Student: The target is a STAS-like domain-containing protein from an unclassified Clostridium.

Target sequence: MENEIKLFDVISSNNAETPTQGDLAYNEILPIIRDFLVKEKRFYINFENINNITTAFLNNSIGKLFFELDGKKLEELMAFRGFVNQSQVKTLRHSIANAISLSRVNYKKVSN

Starting nanobody, numbered sequentially along the chain: EVQLVESGGGLVQAGGSLRLSCVASGIELDDYYRAWYRQPPGNERDWVATISGDETDYADSVKGRFTVSRDNAKNTLYLQMNSLEPEDTATYYCWDSILDIWGQGTLVTVSS

Modelled complex:
């Protein structure tokens, strides 16, 4: 069995739309993902059964990870699957690209 | 459907140069993490270069000789390979970390 987090199991909804849902998802997945990173294991966030996804949700769930965890390890180890259409893929890629960009600015100011 | 298609491989003499391209379809290229890998004949797939945002990183064996870049308007990732050596002979693959997908590869053969 591959290392996988089923987003539907995390939020108990077909719709991943609100910042509040995002915060709740973040709190649940953070310790799981931290463990994958420590063990250097590739893992997947599976979007099966999620009909709608917004940048508001993604920023607060996935995007926040880049401010708390090792962003380079996340980029290498974290992948995504289970999308119903290309629109979801575009939304995800946009949100993640922005989070990476923003986290690198903050990282440089604090760490270096 | 999301696809990555490499091109630009071929036969080249040692000391020569080649520019590989990886065209993405079904997604828009962005600042997100992309990598080049290579698989020498009969060997394992080795990491070559990474680009994420404005940051690039290279395997020691190719530093100073290879340059990764991208052109978002053309939805294309590039690998400029200079001062090629017979040891650079391999099939070169591009990889998208978000979806964990690979291209079909493009063969580079460097003759002495």
């Amino acid at each position: 069995m591959e290392n996988e987090i089923k987003l539907f199991d995390v939020i108990s909804s077909n719709n991943a739309e609100t910042p509040t849902q995002g915060d709740l998802a973040y709190n649940e997945i953070l310790p799981i993902i931290r463990d994958f990173l420590v063990k250097e294991k590739r893992f997947y966030i599976n979007f099966e059964n999620i009909n709608n996804i917004t940048t508001a949700f993604l920023n607060n769930s996935i995007g926040k990870l880049f401010f708390e965890l090792d962003g380079k390890k996340l980029e290498e180890l974290m992948a995504f699957r289970g999308f119903v259409n290309q629109s979801q893929v575009k939304t995800l890629r946009h949100s993640i690209a922005n989070a990476i960009s923003l986290s690198r600015v903050n990282y440089k100011k604090v760490s270096n | 459907e999301v696809q990555l298609v490499e091109s630009g491989g071929g036969l080249v003499q040692a000391g020569g140069s080649l520019r590989l391209s990886c065209v993405a379809s079904g997604i828009e290229l962005d600042d997100y993490y992309r990598a080049w890998y290579r698989q020498p004949p009969g060997n394992e797939r080795d990491w070559v270069a990474t680009i994420s945002g404005d940051e690039t990183d290279y395997a020691d064996s190719v530093k100073g000789r290879f340059t990764v870049s991208r052109d978002n308007a053309k939805n294309t990732l590039y690998l400029q390979m200079n001062s090629l050596e017979p040891e650079d002979t391999a099939t070169y693959y591009c990889w998208d970390s978000i979806l964990d997908i690979w291209g079909q590869g493009t063969l580079v053969t460097v003759s002495s």

Tutor: Every structure and outcome here is computed, so each verdict reflects a prediction and not a measurement.

Student: What does p.Glu28Asp/p.Tyr32Leu do in the nanobody's CDR1?

Tutor: It is predicted to improve binding and becomes the baseline. Tyr32 lay against the target's helical Ile96 and Ile100, whereas Leu32 meets Arg93, Ile96 and Ala97. Asp28 gives up a faint contact, and binder Ser97 gains a hydrogen bond to target Arg42. Leucine may fit this largely nonpolar patch better, though neither edit is isolated.

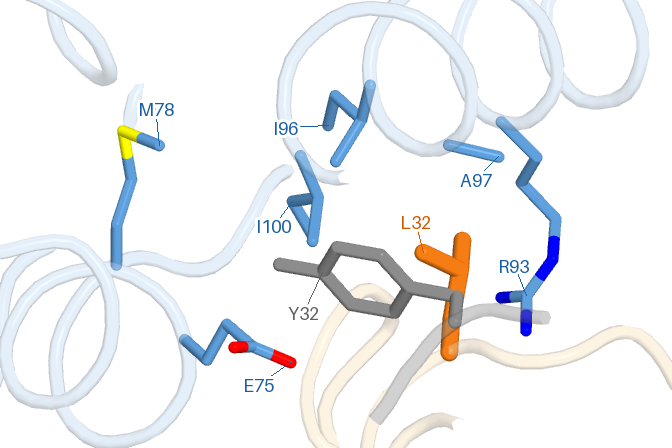
The p.Tyr32Leu edit near target Arg93, Ile96, Ala97 and Ile100, with the old side chain gray, the new one orange and the target's residues blue. Dashes in these pictures mark polar contacts in a single prediction; only those that persist from model to model count as bonds in the text.

Student: What about p.Leu32Ile/p.Asp100Glu?

Tutor: That variant comes out behind in the prediction. Ile32 keeps leucine's partners, and Glu100 in CDR3 keeps the salt bridge to target Arg42 and hydrogen bond to Tyr44. However, binder Ser97 loses its hydrogen bonds to Arg42, perhaps because the longer acid shifts the loop.

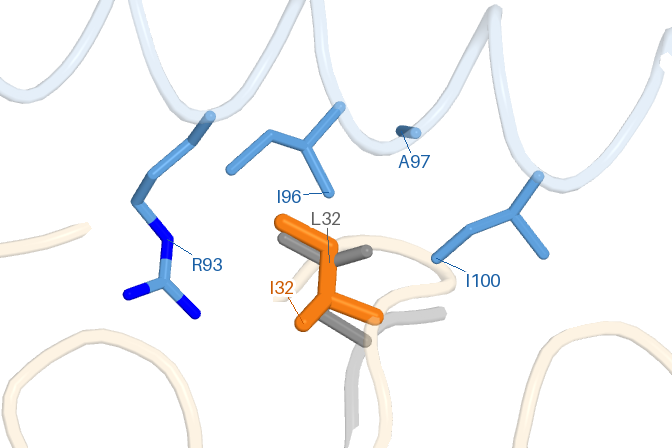
The p.Leu32Ile edit beside target Arg93, Ile96, Ala97 and Ile100.

Student: And p.Leu32Phe alone?

Tutor: The calculation strongly disfavors it. Phe32 touches target Arg93 but no longer Ile96 or Ala97, and binder Asp30 loses its salt bridge to Arg93. A rigid ring probably cannot settle against this helix as leucine does.

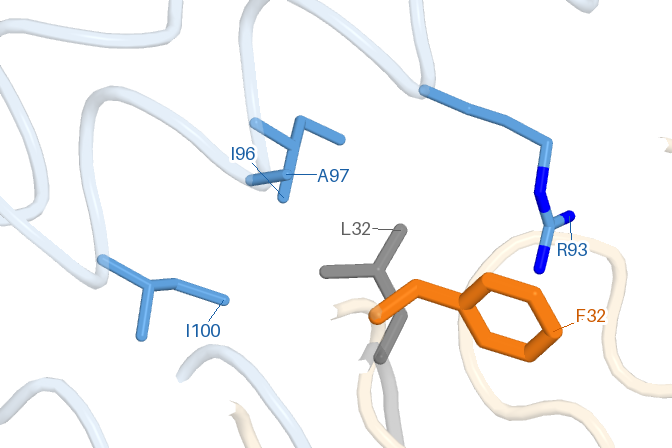
The p.Leu32Phe edit with target Arg93, Ile96, Ala97 and Ile100.

Student: How does p.Tyr33Phe fare?

Tutor: It is predicted to be harmless, with no gain, so the baseline stays. Either ring rests against target Glu75 and Glu76, suggesting that the hydroxyl contributes little.

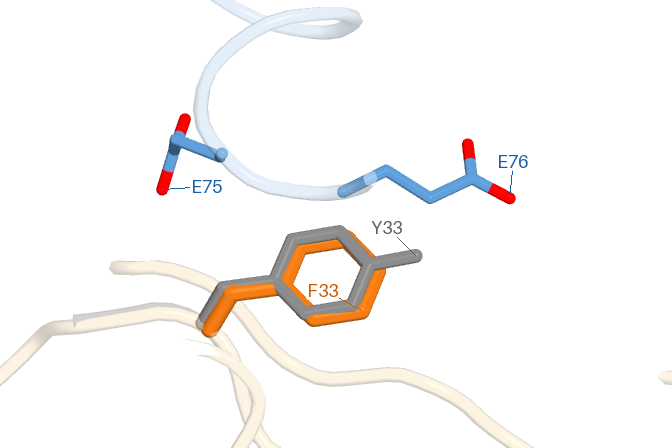
The p.Tyr33Phe edit next to target Glu75 and Glu76.

Student: What happens with p.Ser97Asp in CDR3?

Tutor: This variant is much less likely to bind, by the model. Asp97 forms a salt bridge with target Arg42 but loses serine's hydrogen bond to the backbone of Glu75, and binder Tyr33 leaves Glu76. Serine can donate a hydrogen bond, while charged aspartate cannot and may be repelled by those glutamates.

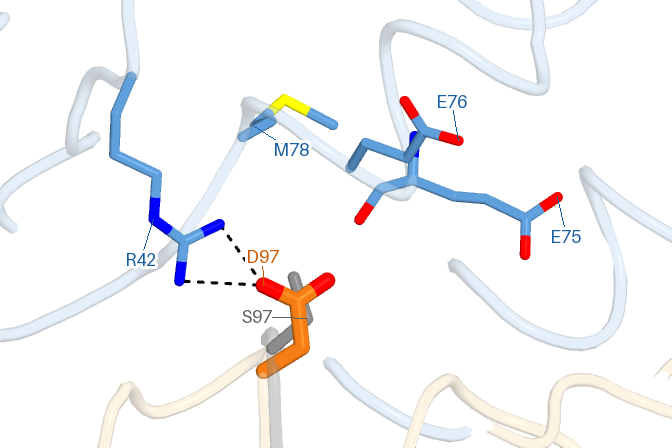
The p.Ser97Asp edit among target Arg42, Glu75, Glu76 and Met78.

Student: What does the model make of p.Leu32Ile/p.Ile98Tyr?

Tutor: The pair is predicted to impair binding. Tyr98 keeps the backbone hydrogen bond to Phe80 on a target strand, but trades Arg93 for Glu75. Ile32 loses target Ile96 and Ala97, and binder Asp30's salt bridge goes too. The large ring might crowd position 32, although either edit could be responsible.

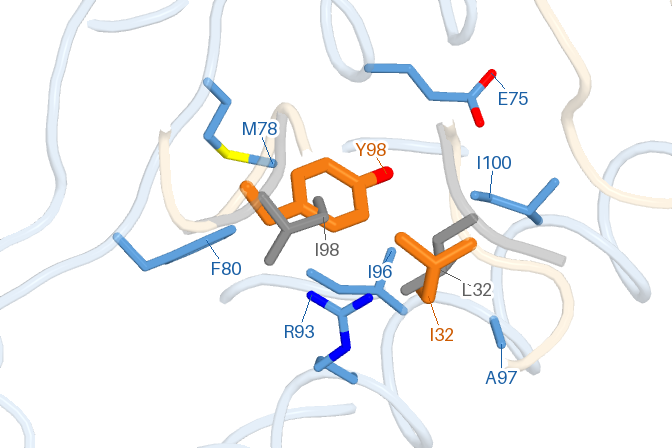
The p.Ile98Tyr and p.Leu32Ile edits near target Glu75, Phe80, Arg93 and Ile96.

Student: And p.Tyr33Arg?

Tutor: The calculation favors it, so Arg33 joins the baseline. Like tyrosine, it lies against target Glu75 and Glu76, while binder Ser97 loses a hydrogen bond to Arg42. No salt bridge appears, but a positive charge plausibly suits this acidic patch better than either neutral ring.

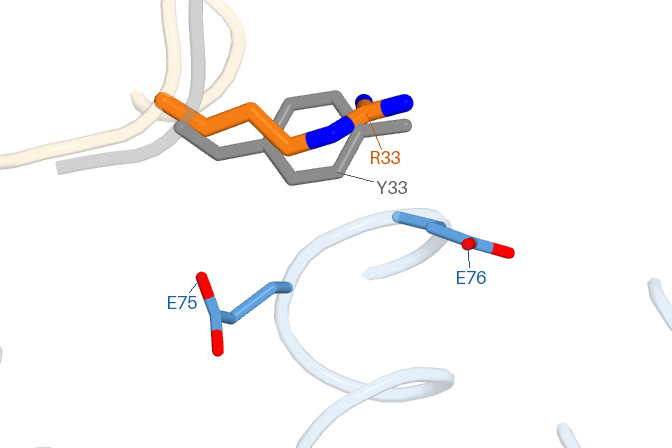
The p.Tyr33Arg edit beside target Glu75 and Glu76.

Student: How about p.Asp96Gly/p.Leu99Met in CDR3?

Tutor: It is predicted to be very harmful, and the model finds no reliable way to dock it. In the baseline, Asp96 forms a salt bridge with target Arg93, and Leu99 touches Phe83 and Val89. Glycine removes that charge and may loosen the loop, but methionine's share is unknown.

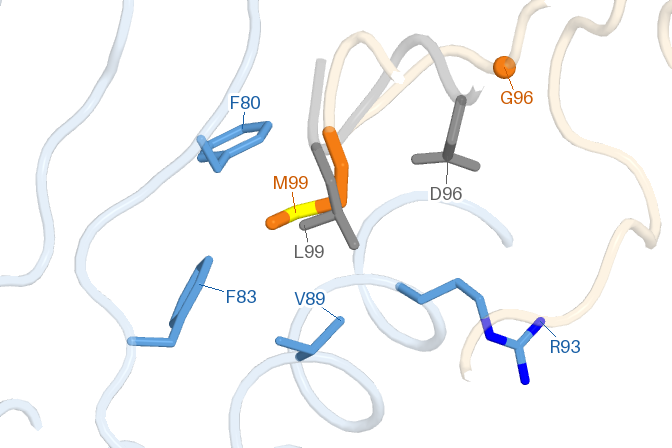
The p.Leu99Met and p.Asp96Gly edits with target Phe80, Phe83, Val89 and Arg93.

Student: What about p.Asp96Trp/p.Asp100Pro?

Tutor: That comes out far behind in the prediction, with its placement uncertain. The edits remove the acid paired with target Arg93 and the one holding Arg42 and Tyr44. Losing both anchors is a plausible cause, as is distortion of the loop.

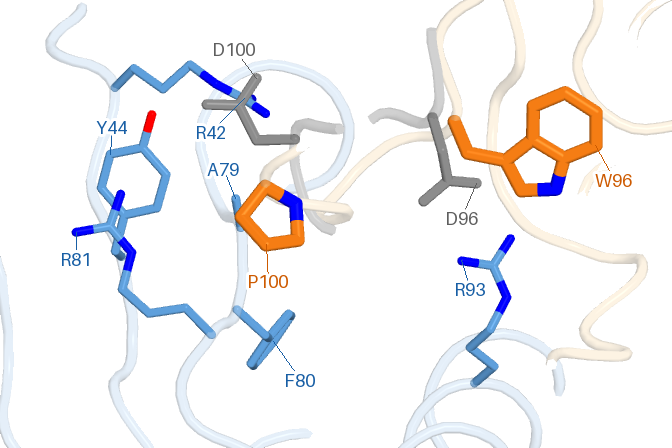
The p.Asp100Pro and p.Asp96Trp edits, laid onto the baseline's pose, near target Arg42, Tyr44 and Arg93.

Student: What comes of p.Asp30Glu/p.Ile98Val?

Tutor: The prediction is about level, and the baseline is unchanged. Glu30 swaps the salt bridge with target Arg93 for contact with Ala97. Val98 keeps its hold on Phe80 but loses target Ile96. Binder Asp28 and Leu29 gain backbone hydrogen bonds with Arg93, and Ser52 bonds to target Arg104, which may offset the losses.

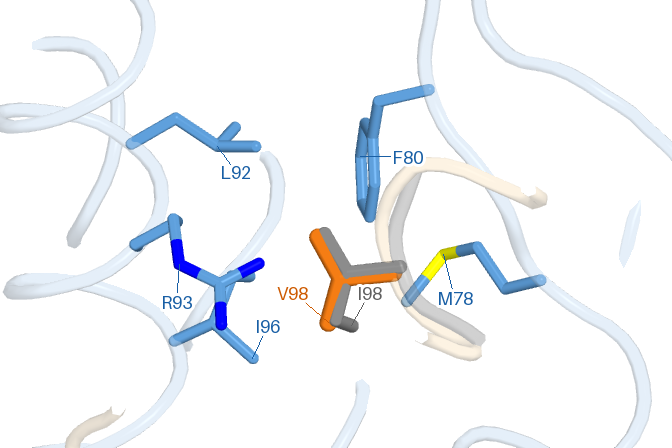
The p.Ile98Val edit near target Phe80, Arg93 and Ile96.

Student: And p.Arg34Pro/p.Ser52Tyr?

Tutor: By the model, it is far less likely to bind, and no dependable complex emerges. Binder Arg34 sat near the like charge of target Arg93, while Ser52 in CDR2 hydrogen-bonded to Glu75. Proline may disrupt the nanobody's strand, or tyrosine may be too bulky for serine's place.

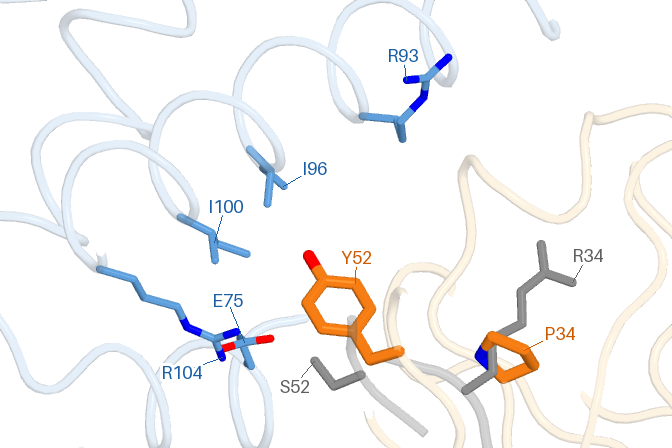
The p.Ser52Tyr and p.Arg34Pro edits with target Glu75, Arg93 and Arg104.

Student: How does p.Asp30Asn/p.Ser97Arg do?

Tutor: It is heavily disfavored by the calculation. Asn30 only grazes the target helix, without the salt bridge to Arg93. Arg97 reaches target Glu75 and Glu76 but brings positive charge close to Arg42, which loses its salt bridge with binder Asp100. Together with the aspartate result, this suggests that position 97 suits a small, neutral residue.

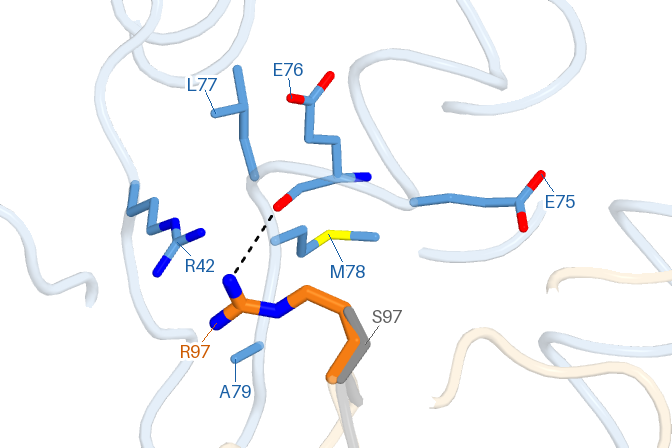
The p.Ser97Arg edit among target Arg42, Glu75 and Glu76.

Student: What about p.Leu32Val/p.Leu99Lys?

Tutor: The pair is predicted to impair binding severely, leaving no trustworthy arrangement to inspect. Valine shortens the side chain that met target Arg93, Ile96 and Ala97, and lysine puts a charge where leucine touched Phe83 and Val89. Either could weaken a nonpolar contact.

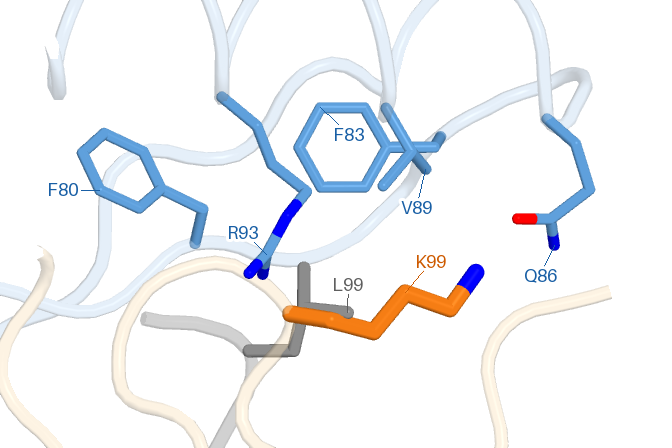
The p.Leu99Lys edit near target Phe83, Val89 and Arg93.

Student: And p.Leu32Val/p.Ile98Pro?

Tutor: It comes out behind the baseline in the prediction. Val32 retains only target Ala97, and Pro98 keeps the backbone bond and contact with Phe80 but loses Ile96. The binder's CDR2 gains contacts with target Arg104, apparently too little to compensate. This complex does hold together with Val32, which hints that Lys99 contributed to the previous loss.

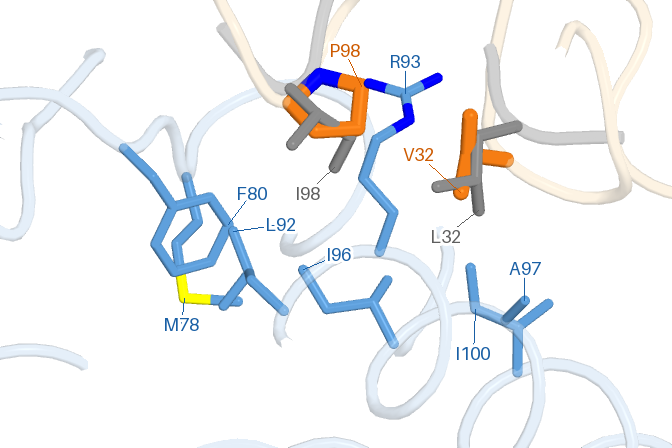
The p.Ile98Pro and p.Leu32Val edits with target Phe80, Arg93, Ile96 and Ala97.

Student: What does p.Gly26Trp/p.Leu32Asp do?

Tutor: It is predicted to be very harmful. Trp26 rests on target Gln86, which glycine only brushed. Asp32 gains a salt bridge with target Arg93 but gives up Ile96 and Ala97. A charge probably replaces leucine's nonpolar contact poorly, though tryptophan may share the blame.

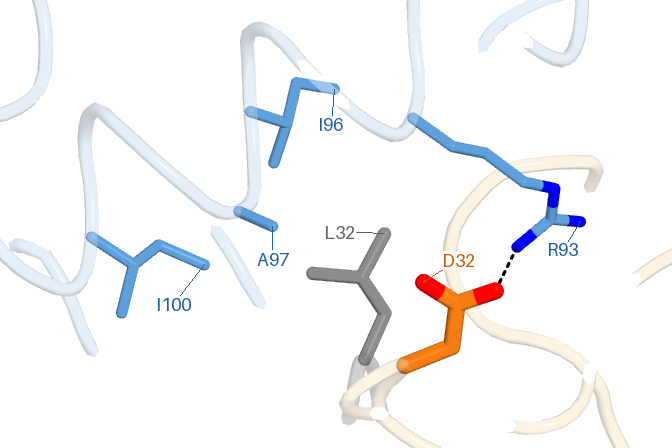
The p.Leu32Asp edit beside target Arg93, Ile96, Ala97 and Ile100.

Student: How about p.Asp31Leu?

Tutor: The calculation is indifferent, so Asp31 stays. Neither side chain makes lasting contact with the target, which probably explains why such different chemistry matters so little.

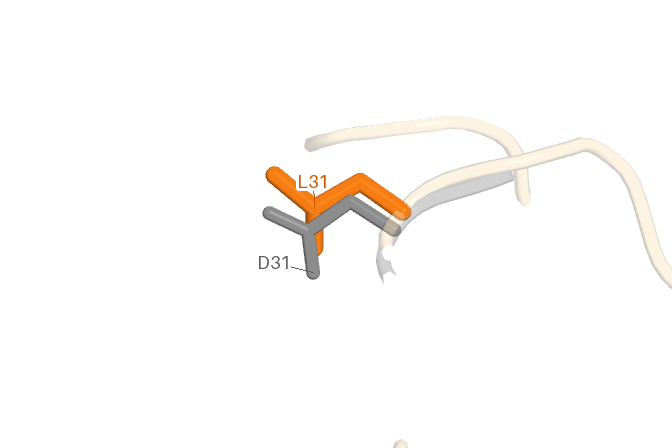
The p.Asp31Leu edit, with no target residue close enough to be drawn.

Student: And p.Ile27Val/p.Ser97Asp?

Tutor: The model rates it much less likely to bind. Val27 keeps target Arg93 but loses Val89. Asp97 again exchanges the bond to Glu75's backbone for a salt bridge with Arg42, and binder Ile98 leaves target Ile96. Since p.Ser97Asp was strongly disfavored alone, it is the likelier cause.

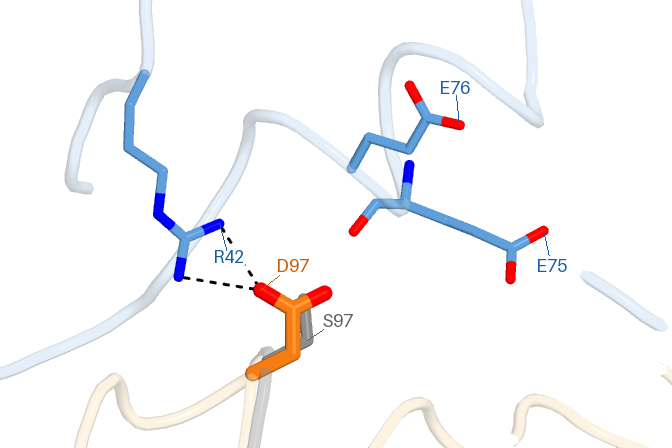
The p.Ser97Asp edit near target Arg42, Glu75 and Glu76.

Student: What happens with p.Asp30Ser/p.Ser52Glu?

Tutor: The variant falls far behind in the prediction. Ser30 loses the salt bridge to target Arg93. Glu52 gains salt bridges with target Lys72 and Arg104, but presses its negative charge against Glu75, formerly serine's hydrogen-bond partner. That repulsion may outweigh the new pairings, although the edits are not separated.

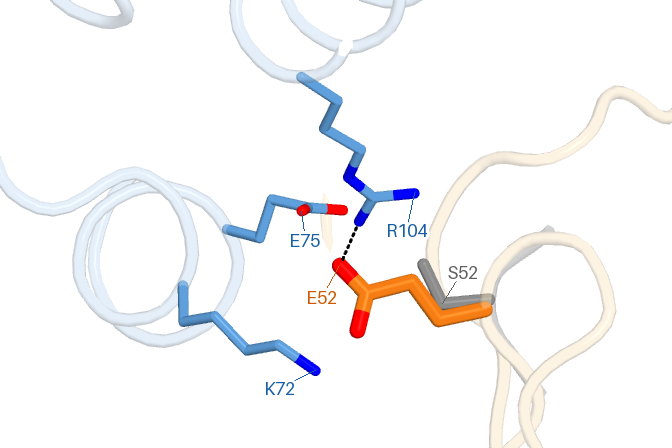
The p.Ser52Glu edit among target Lys72, Glu75 and Arg104.

Student: What about p.Arg34Leu/p.Ile98Ala?

Tutor: It is predicted to be helpful, and both edits enter the baseline. Leu34 has no stable target contact, but removes the positive charge near target Arg93. Ala98 keeps the backbone bond and contact with Phe80 while losing Ile96. Binder Asp28 and Leu29 gain backbone hydrogen bonds with Arg93, and Asp28 bonds to target His94, although Asp30's salt bridge goes. Relieved repulsion is a plausible reason, but neither edit is isolated.

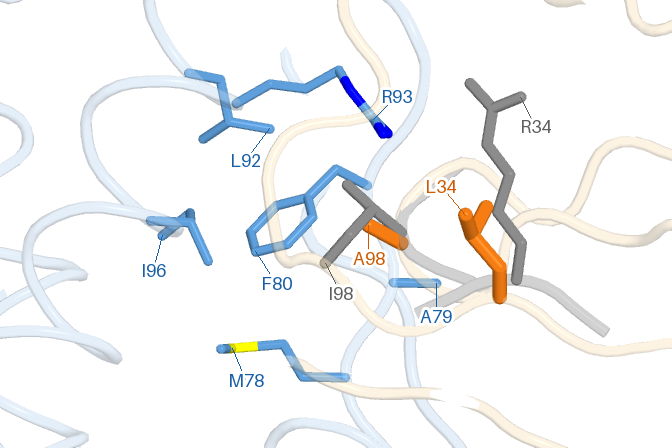
The p.Ile98Ala and p.Arg34Leu edits near target Phe80, Arg93 and Ile96.

Student: Which design is best overall?

Tutor: This last baseline, carrying p.Glu28Asp/p.Tyr32Leu/p.Tyr33Arg/p.Arg34Leu/p.Ile98Ala. It comes out far ahead of the start in the prediction, with a confidently modelled interface.

Final sequence: EVQLVESGGGLVQAGGSLRLSCVASGIDLDDLRLAWYRQPPGNERDWVATISGDETDYADSVKGRFTVSRDNAKNTLYLQMNSLEPEDTATYYCWDSALDIWGQGTLVTVSS

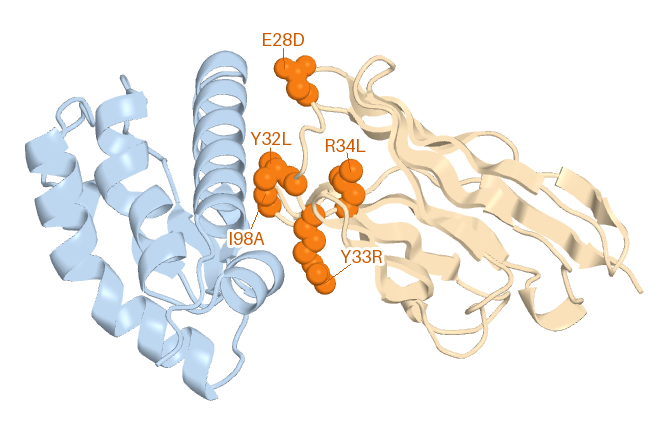
The final complex, with the target pale blue, the binder pale orange and the side chains that differ from the start as orange spheres.

Student: So what does this target want from a binder?

Tutor: The predictions favor a CDR3 that keeps Asp96 paired with target Arg93, Asp100 with Arg42 and Tyr44, and a nonpolar Leu99 against Val89, though those positions were only edited in pairs. Binder position 97 suits serine, small and able to donate a hydrogen bond. Position 98 bonds through its backbone to target Phe80 and can be as small as alanine.

Elsewhere on the binder, they favor leucine at 32 against the Arg93–Ala97 stretch of target helix, arginine at 33 beside target Glu75 and Glu76, serine at 52 and, less certainly, an uncharged leucine at 34. Position 31 appears tolerant.

They argue against charge at 97, a ring at 32 and, from paired edits, bulk or acid at 52 and lysine at 99. A new salt bridge is not enough: variants gaining one at 32, 52 or 97 give up an existing nonpolar contact or hydrogen bond, and are all predicted to bind far worse.